Student: What are the two sequences?

Tutor: The target is a DUF504 domain-containing protein from a Nitrososphaerota archaeon, or possibly one domain of it: MRRKKGKLEEVISKARYYDDIDLYQVSYRNFDNIITIPLKEFILLSSAFESIPISRIVEIKKRHTIVYKKIIPNSKIY

The starting binder is a nanobody: QVQLQESGGGLVQAGGSLRLSCAASGSNISNKPAGWYRQAPGKQREFVAISLNDITNYAGSVKGRFTISRDNAKNTVYLQMNSLEPEDTAVYYCNVYVDPVTYWGQGTQVTVSA

Structure prediction before any mutation:
Amino acid sequence: MRRKKGKLEEVISKARYYDDIDLYQVSYRNFDNIITIPLKEFILLSSAFESIPISRIVEIKKRHTIVYKKIIPNSKIY
Amino acid sequence: QVQLQESGGGLVQAGGSLRLSCAASGSNISNKPAGWYRQAPGKQREFVAISLNDITNYAGSVKGRFTISRDNAKNTVYLQMNSLEPEDTAVYYCNVYVDPVTYWGQGTQVTVSA
Repeated sequence: MRRKKGKLEEVISKARYYDDIDLYQVSYRNFDNIITIPLKEFILLSSAFESIPISRIVEIKKRHTIVYKKIIPNSKIY
Repeated sequence: QVQLQESGGGLVQAGGSLRLSCAASGSNISNKPAGWYRQAPGKQREFVAISLNDITNYAGSVKGRFTISRDNAKNTVYLQMNSLEPEDTAVYYCNVYVDPVTYWGQGTQVTVSA
């Protein structure tokens, strides 16, 4: 079975409604920095993605396993 | 190994103000997520406020009355509570996330009398 990568909304929905959200951490871009926090606290901090758009998320881990990674073309990695 | 110590709770009349402090030791928390939560008797712990960098958010029931802030030189997070109501009566807890662990304080009692 092929895993779906890059489907950010599906990963978040699974974590919130069908899994233990406390196992998840998100990494998101804030200016020049990548910040990692628990997914549950990201949702609180961002007011459910309104003040920090979901598009800022670059990676989600469940425990130590990457379950979402934003695909960034090489020409945009600066 | 991070320790958080809350203080500033107490008894206050409705309409009054209190400032809670959460002093951290064992790690610098200036760039870590920090929040305030509260638990009233017989209820589940509920979110009050959260801060990271230039972003804050609040529970709807406290927005406009409570302000989370920081003093990085003192490694401390604050909760300024204005226009207190009896419904604000609870034990208040701070937390801080220092990857991969969330640390909690022991709590400080806030009691608001009518």

Student: Where do they meet?

Tutor: Numbering each chain sequentially, the site includes the target's helical Glu41, Leu44 and Leu45, strand residues Ile35 to Pro38, and loop residue Ile52. The binder's CDR2 and framework Phe47 cover the two leucines, while CDR1 and CDR3 meet Ile37. All structures and effects here are computed, not measured.

Student: What does Y97R do? The binder's Tyr97, in CDR3, rests on the target's Ile37 and Pro38.

Tutor: Computed binding goes down sharply, and the binder has no reliable placement. A flexible, charged chain may be a poor cover for those nonpolar residues, even with the target's Glu41 nearby.

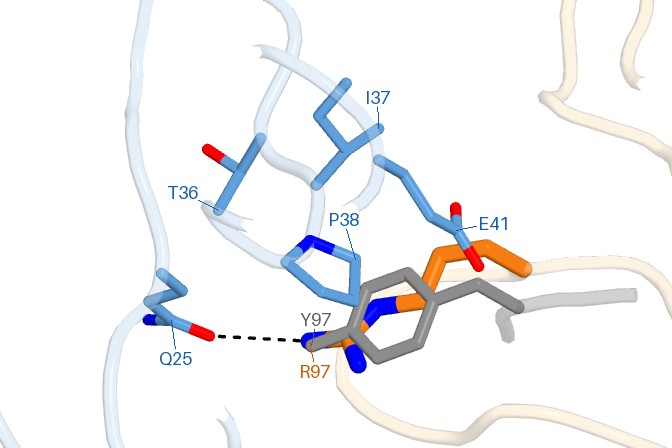
Y97R beside target Ile37, Pro38 and Glu41, with the old side chain gray, the new one orange and target residues blue. In every panel, a dashed line is a polar contact in that particular model; the description keeps to bonds found in a majority of the models.

Student: And Y97S, replacing the same ring with serine?

Tutor: The modelled interface is about as good as before. Serine loses the target's Ile37, keeps Pro38 and hydrogen-bonds to Glu41, which may offset the lost packing. The starting design stays.

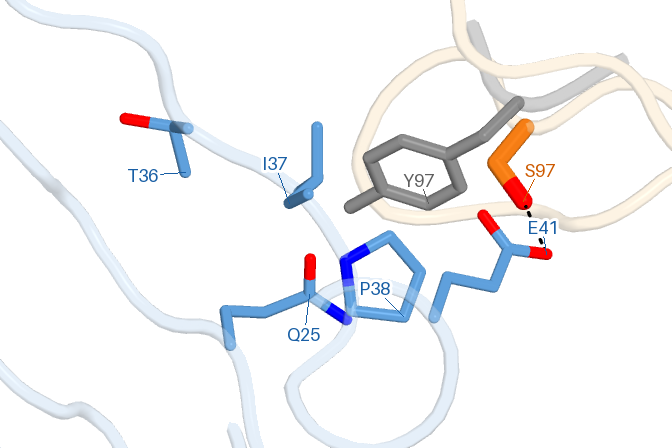
Y97S with target Ile37, Pro38 and Glu41.

Student: How about Y97L against that same pair, Ile37 and Pro38?

Tutor: It is predicted to weaken binding greatly, leaving the pose uncertain. Hydrophobicity alone seems insufficient here. Leucine has neither tyrosine's flat face nor the hydroxyl that tyrosine and serine share.

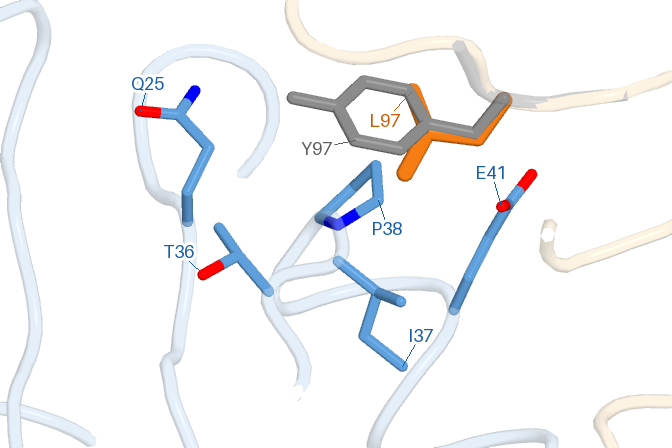
Y97L laid onto the earlier design's pose, near target Ile37 and Pro38.

Student: In CDR2, Ile50 lies against the target's Glu41, Leu44 and Leu45. What happens with I50F?

Tutor: The modelled interface deteriorates badly, and no dependable pose emerges. Isoleucine already sits against three helix residues, so a rigid ring probably lacks room.

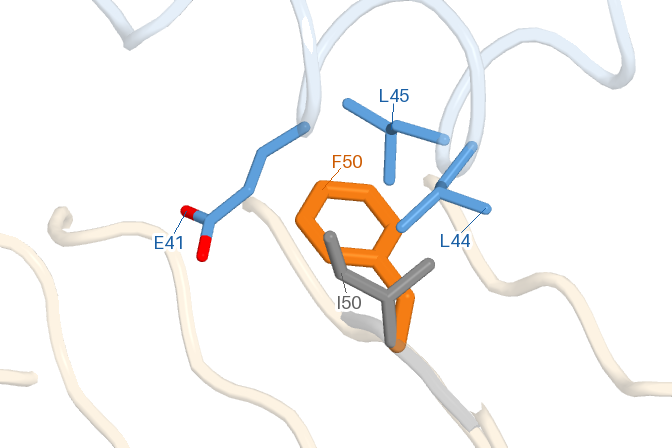
I50F laid onto the earlier design's pose, with target Glu41, Leu44 and Leu45.

Student: Asn53, also in CDR2, only grazes the target's Asn30 and Ile35. What about N53L?

Tutor: Computed binding goes up, making this the best design so far. Leu53 packs against Ile35, and a nonpolar side chain plausibly suits that neighbor better than an amide. Elsewhere, the binder's framework Tyr37 gains a hydrogen bond to the target's Glu41, its Leu52 reaches Tyr28, and its Asn57 meets Leu45.

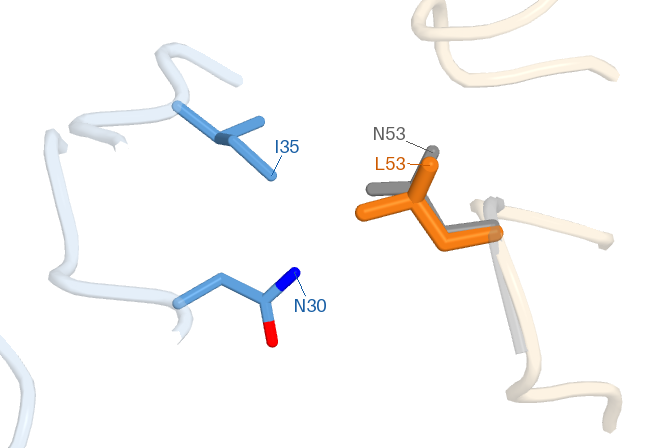
N53L with target Asn30 and Ile35.

Student: What does K32R+V98I+P100S do on top of that? Lys32 in CDR1 and Val98 in CDR3 have no lasting target contact, and Pro100 just brushes the target's His64.

Tutor: Together they are predicted to weaken binding severely, with no trustworthy pose. The old contacts don't explain that. Loop shape may change, but no single mutation can be blamed.

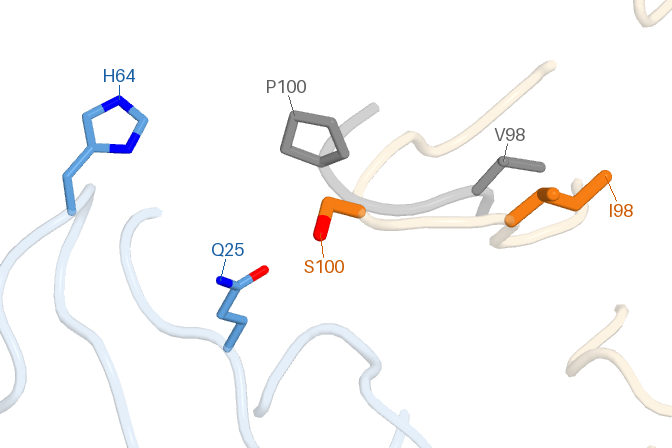
V98I and P100S with target Gln25 and His64.

Student: Ile55 in CDR2 touches the target's Leu45 and Ile52. How does I55F fare?

Tutor: Computed binding holds about level, so the mutation is not kept. Phenylalanine touches the same two residues, suggesting that this spot has room for bulk but gains little from it.

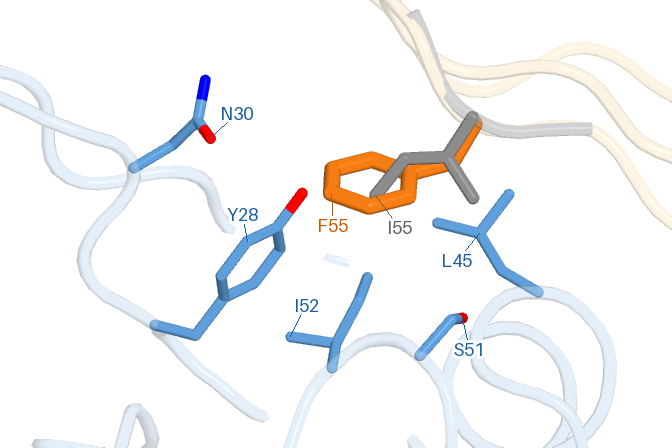
I55F with target Leu45 and Ile52.

Student: And L52K? The binder's Leu52, in CDR2, sits among the target's Tyr28, Ile35 and Leu45.

Tutor: Computed binding goes down steeply, and the binder's position becomes uncertain. Lysine would bring a charge into a hydrophobic cluster, probably giving up water without finding a partner.

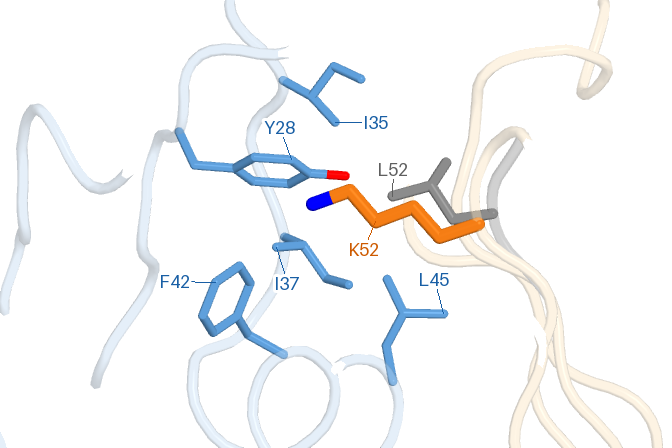
L52K laid onto the earlier design's pose, with target Tyr28, Ile35 and Leu45.

Student: What about P33Y+S51K+P100I? Pro33 in CDR1 rests on the target's Ile37, while the binder's Ser51 in CDR2 and Pro100 skim Leu45 and His64, respectively.

Tutor: The modelled interface deteriorates. Tyr33 lies against the target's Glu41 instead of Ile37, Lys51 still skims Leu45, and Ile100 grazes Gln25. The binder's Leu52 picks up Ile37, but its Asp99 leaves Thr36. Tyrosine may be too large at 33, though the three effects cannot be separated.

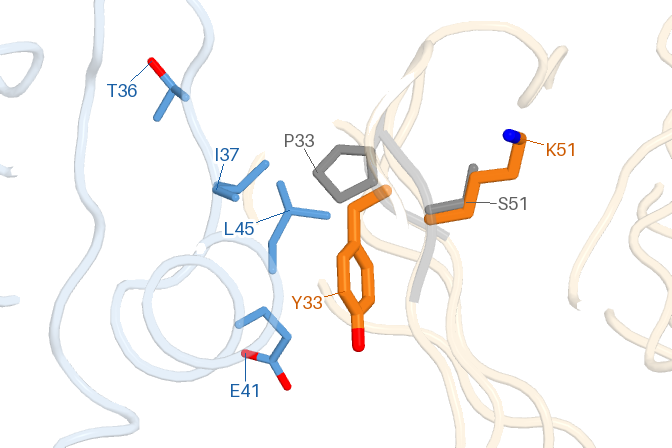
P33Y and S51K with target Ile37, Glu41 and Leu45.

Student: What if P33G alone replaces that proline on the target's Ile37?

Tutor: That is predicted to weaken binding. Glycine leaves Ile37 and hardly reaches Glu41. The binder's Tyr37 also loses its hydrogen bond to Glu41, and its Asn57 comes off Leu45. A side chain at 33 seems to help seat the surrounding interface.

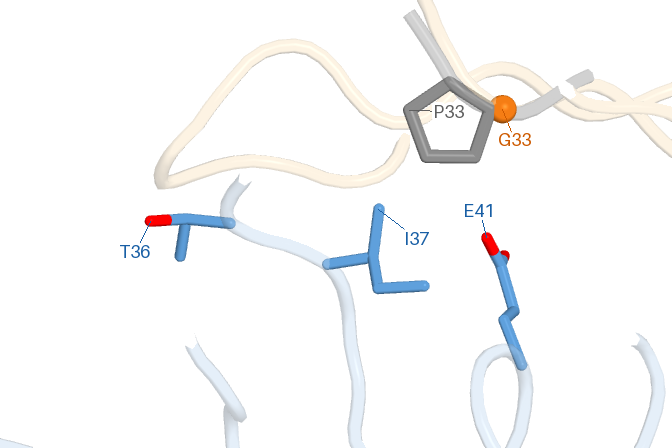
P33G with target Thr36, Ile37 and Glu41.

Student: In the best design so far, Tyr97 covers the target's Thr36, Ile37 and Pro38. What does Y97H do?

Tutor: Computed binding goes down, and the pose is in doubt. Histidine's smaller, more polar ring may cover the strand less well without making serine's compensating hydrogen bond.

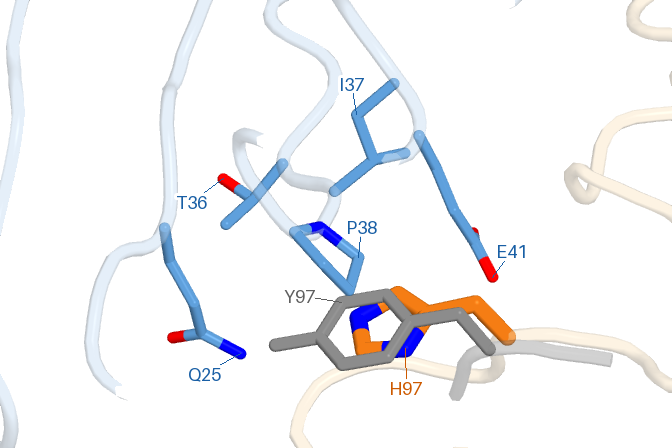
Y97H with target Thr36, Ile37 and Pro38.

Student: And Y97W, over the same three residues?

Tutor: The modelled interface deteriorates. Tryptophan keeps all three and adds the target's Gln25, while the binder's Pro33 gains Glu41 and its Leu52 trades Tyr28 for Ile37. However, the binder's Tyr37 loses its hydrogen bond to Glu41, and its Asp99 leaves Thr36. In this setting, the larger ring may shift the binder at a net cost.

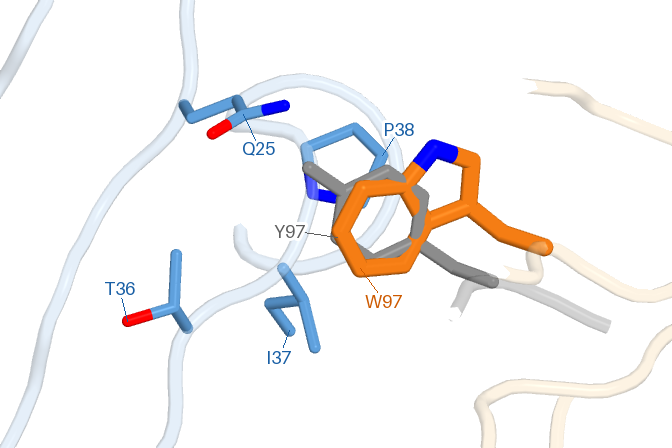
Y97W with target Gln25, Thr36, Ile37 and Pro38.

Student: How does L52I+L53I+D99K turn out? The binder's Leu52 touches the target's Tyr28, Ile35 and Leu45, Leu53 touches Ile35, and Asp99 in CDR3 touches Thr36.

Tutor: It is predicted to weaken binding greatly, and no pose is convincing. Isoleucine branches closer to the backbone than leucine, which could spoil the CDR2 fit, but the charge reversal at 99 could also be responsible.

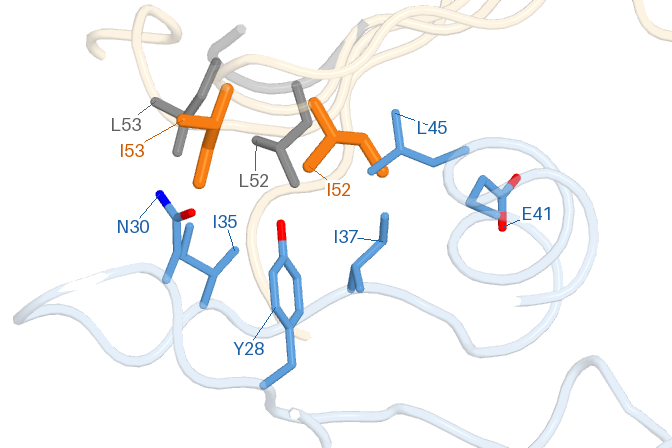
L52I and L53I laid onto the earlier design's pose, with target Tyr28, Ile35 and Leu45.

Student: What about I50S+Y97Q+D99T? Ile50 meets the target's Glu41, Leu44 and Leu45, Tyr97 spans Thr36 to Pro38, and Asp99 meets Thr36.

Tutor: Computed binding goes down a long way, again without a reliable pose. The variant removes nonpolar cover from both helix and strand, a likely cause, although the individual costs are unknown.

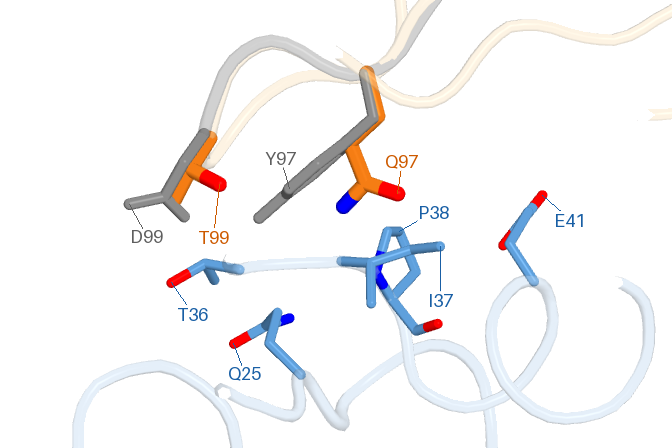
Y97Q and D99T laid onto the earlier design's pose, with target Thr36, Ile37 and Pro38.

Student: What does P33L do in place of the proline resting on the target's Ile37?

Tutor: The modelled interface improves greatly, and this variant, with N53L and P33L, becomes the best design so far. Leu33 keeps Ile37 and reaches Glu41 and Leu45, apparently filling the space between strand and helix. The binder's Leu52 moves from Tyr28 to Ile37, its Asn57 loses a hydrogen bond to the target's Ser47, and its Tyr97 leaves Thr36, but the new packing seems to outweigh those losses.

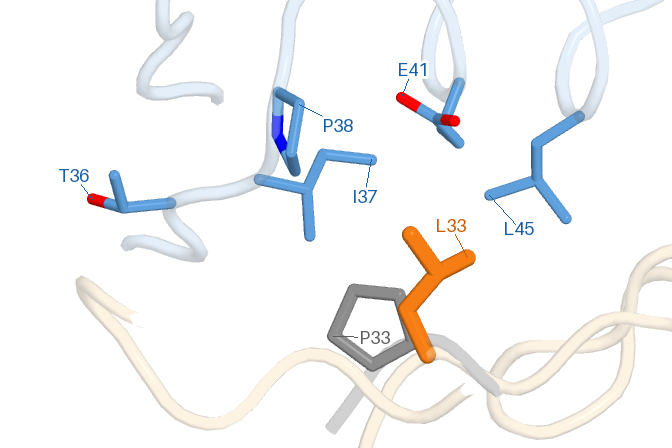
P33L with target Ile37, Glu41 and Leu45.

Student: And I55A, where isoleucine touches the target's Leu45 and Ile52?

Tutor: Computed binding is essentially unchanged, so Ile55 stays. Alanine keeps Leu45 but misses the target's Ile52, and the binder's Leu33 slips off Leu45. Since phenylalanine is also neutral, size appears to matter little at 55.

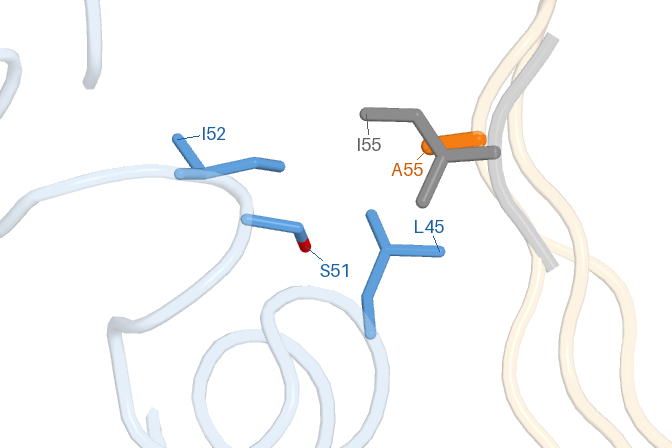
I55A with target Leu45, Ser51 and Ile52.

Student: How about L52Y+L53S+D99S? The binder's Leu52 now lies on the target's Ile37 and Leu45. Leu53 only grazes Asn30 and Ile35, and Asp99 grazes Thr36.

Tutor: The modelled interface deteriorates markedly. Tyr52 keeps Leu45 but swaps Ile37 for Ile35, neither serine holds a contact, and the binder's Leu33 loses Leu45. A bulky ring at 52 and lost nonpolar surface at 53 could both contribute.

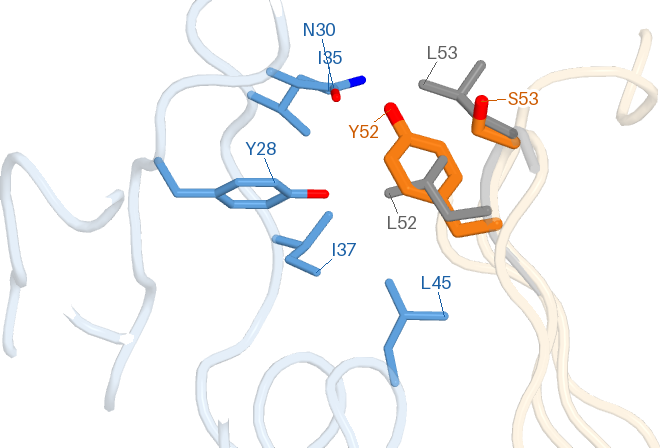
L52Y and L53S with target Asn30, Ile35, Ile37 and Leu45.

Student: What does I50L+Y97W+T102M do? Ile50 meets the target's Glu41, Leu44 and Leu45, Tyr97 meets Ile37 and Pro38, and Thr102 in CDR3 brushes Pro38.

Tutor: It is predicted to strengthen binding, and all three mutations are kept. Leu50 retains the same helix contacts. Trp97 holds Ile37 and Pro38, adds Gln25 and hydrogen-bonds to the backbone of the target's Thr36. Met102 packs along Glu41, while the binder's Leu33 loses Leu45. The added packing and hydrogen bond may explain the gain, but no one mutation earns the credit. Y97W alone lowers computed binding in the Pro33 design, so its value may depend on its neighbors.

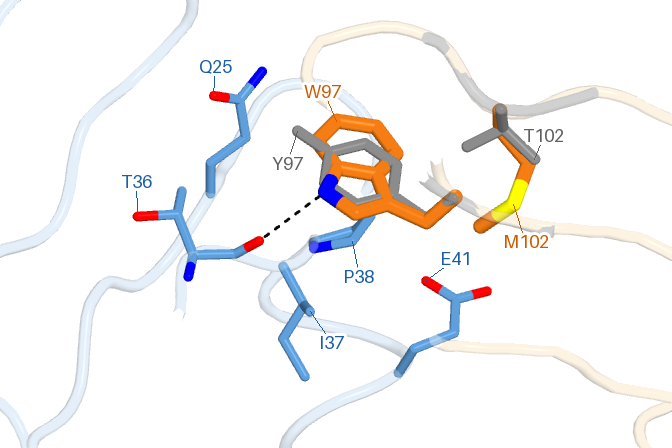
Y97W and T102M with target Gln25, Thr36, Ile37, Pro38 and Glu41.

Student: Which design comes out best overall?

Tutor: The one with P33L+I50L+N53L+Y97W+T102M. Its interface is confidently modelled, and its predicted binding is far stronger than the starting design's. Its sequence is: QVQLQESGGGLVQAGGSLRLSCAASGSNISNKLAGWYRQAPGKQREFVALSLLDITNYAGSVKGRFTISRDNAKNTVYLQMNSLEPEDTAVYYCNVWVDPVMYWGQGTQVTVSA

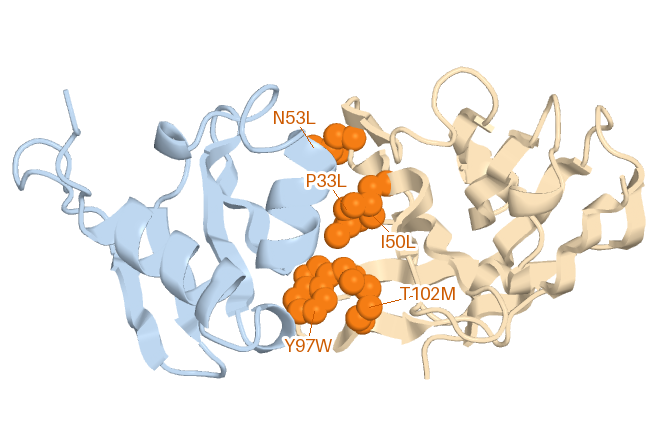
The final complex, with the target pale blue, the binder pale orange and side chains that differ from the start as orange spheres.

Student: So what does this target want from a binder?

Tutor: The predictions favor medium-sized aliphatic side chains over the target's Ile37, Leu44 and Leu45: leucine at binder positions 33 and 52, and leucine or isoleucine at 50, beside framework Phe47. Leucine is also favored over asparagine at 53, though its contact with the target's Ile35 later fades. Position 55 accepts small or large nonpolar residues.

Over the target's Pro38, they favor a side chain at 97 that packs and can hydrogen-bond: tyrosine, serine, or tryptophan in the company of Leu33, Leu50 and Met102. The modelled interface also keeps hydrogen bonds from the binder's Tyr37 to the target's Glu41 and from its Asn57 to the backbone of Leu44.

They disfavor glycine at 33, phenylalanine at 50, lysine at 52, and arginine, leucine or histidine at 97. On this largely nonpolar site, a side chain's shape appears to matter as much as its hydrophobicity.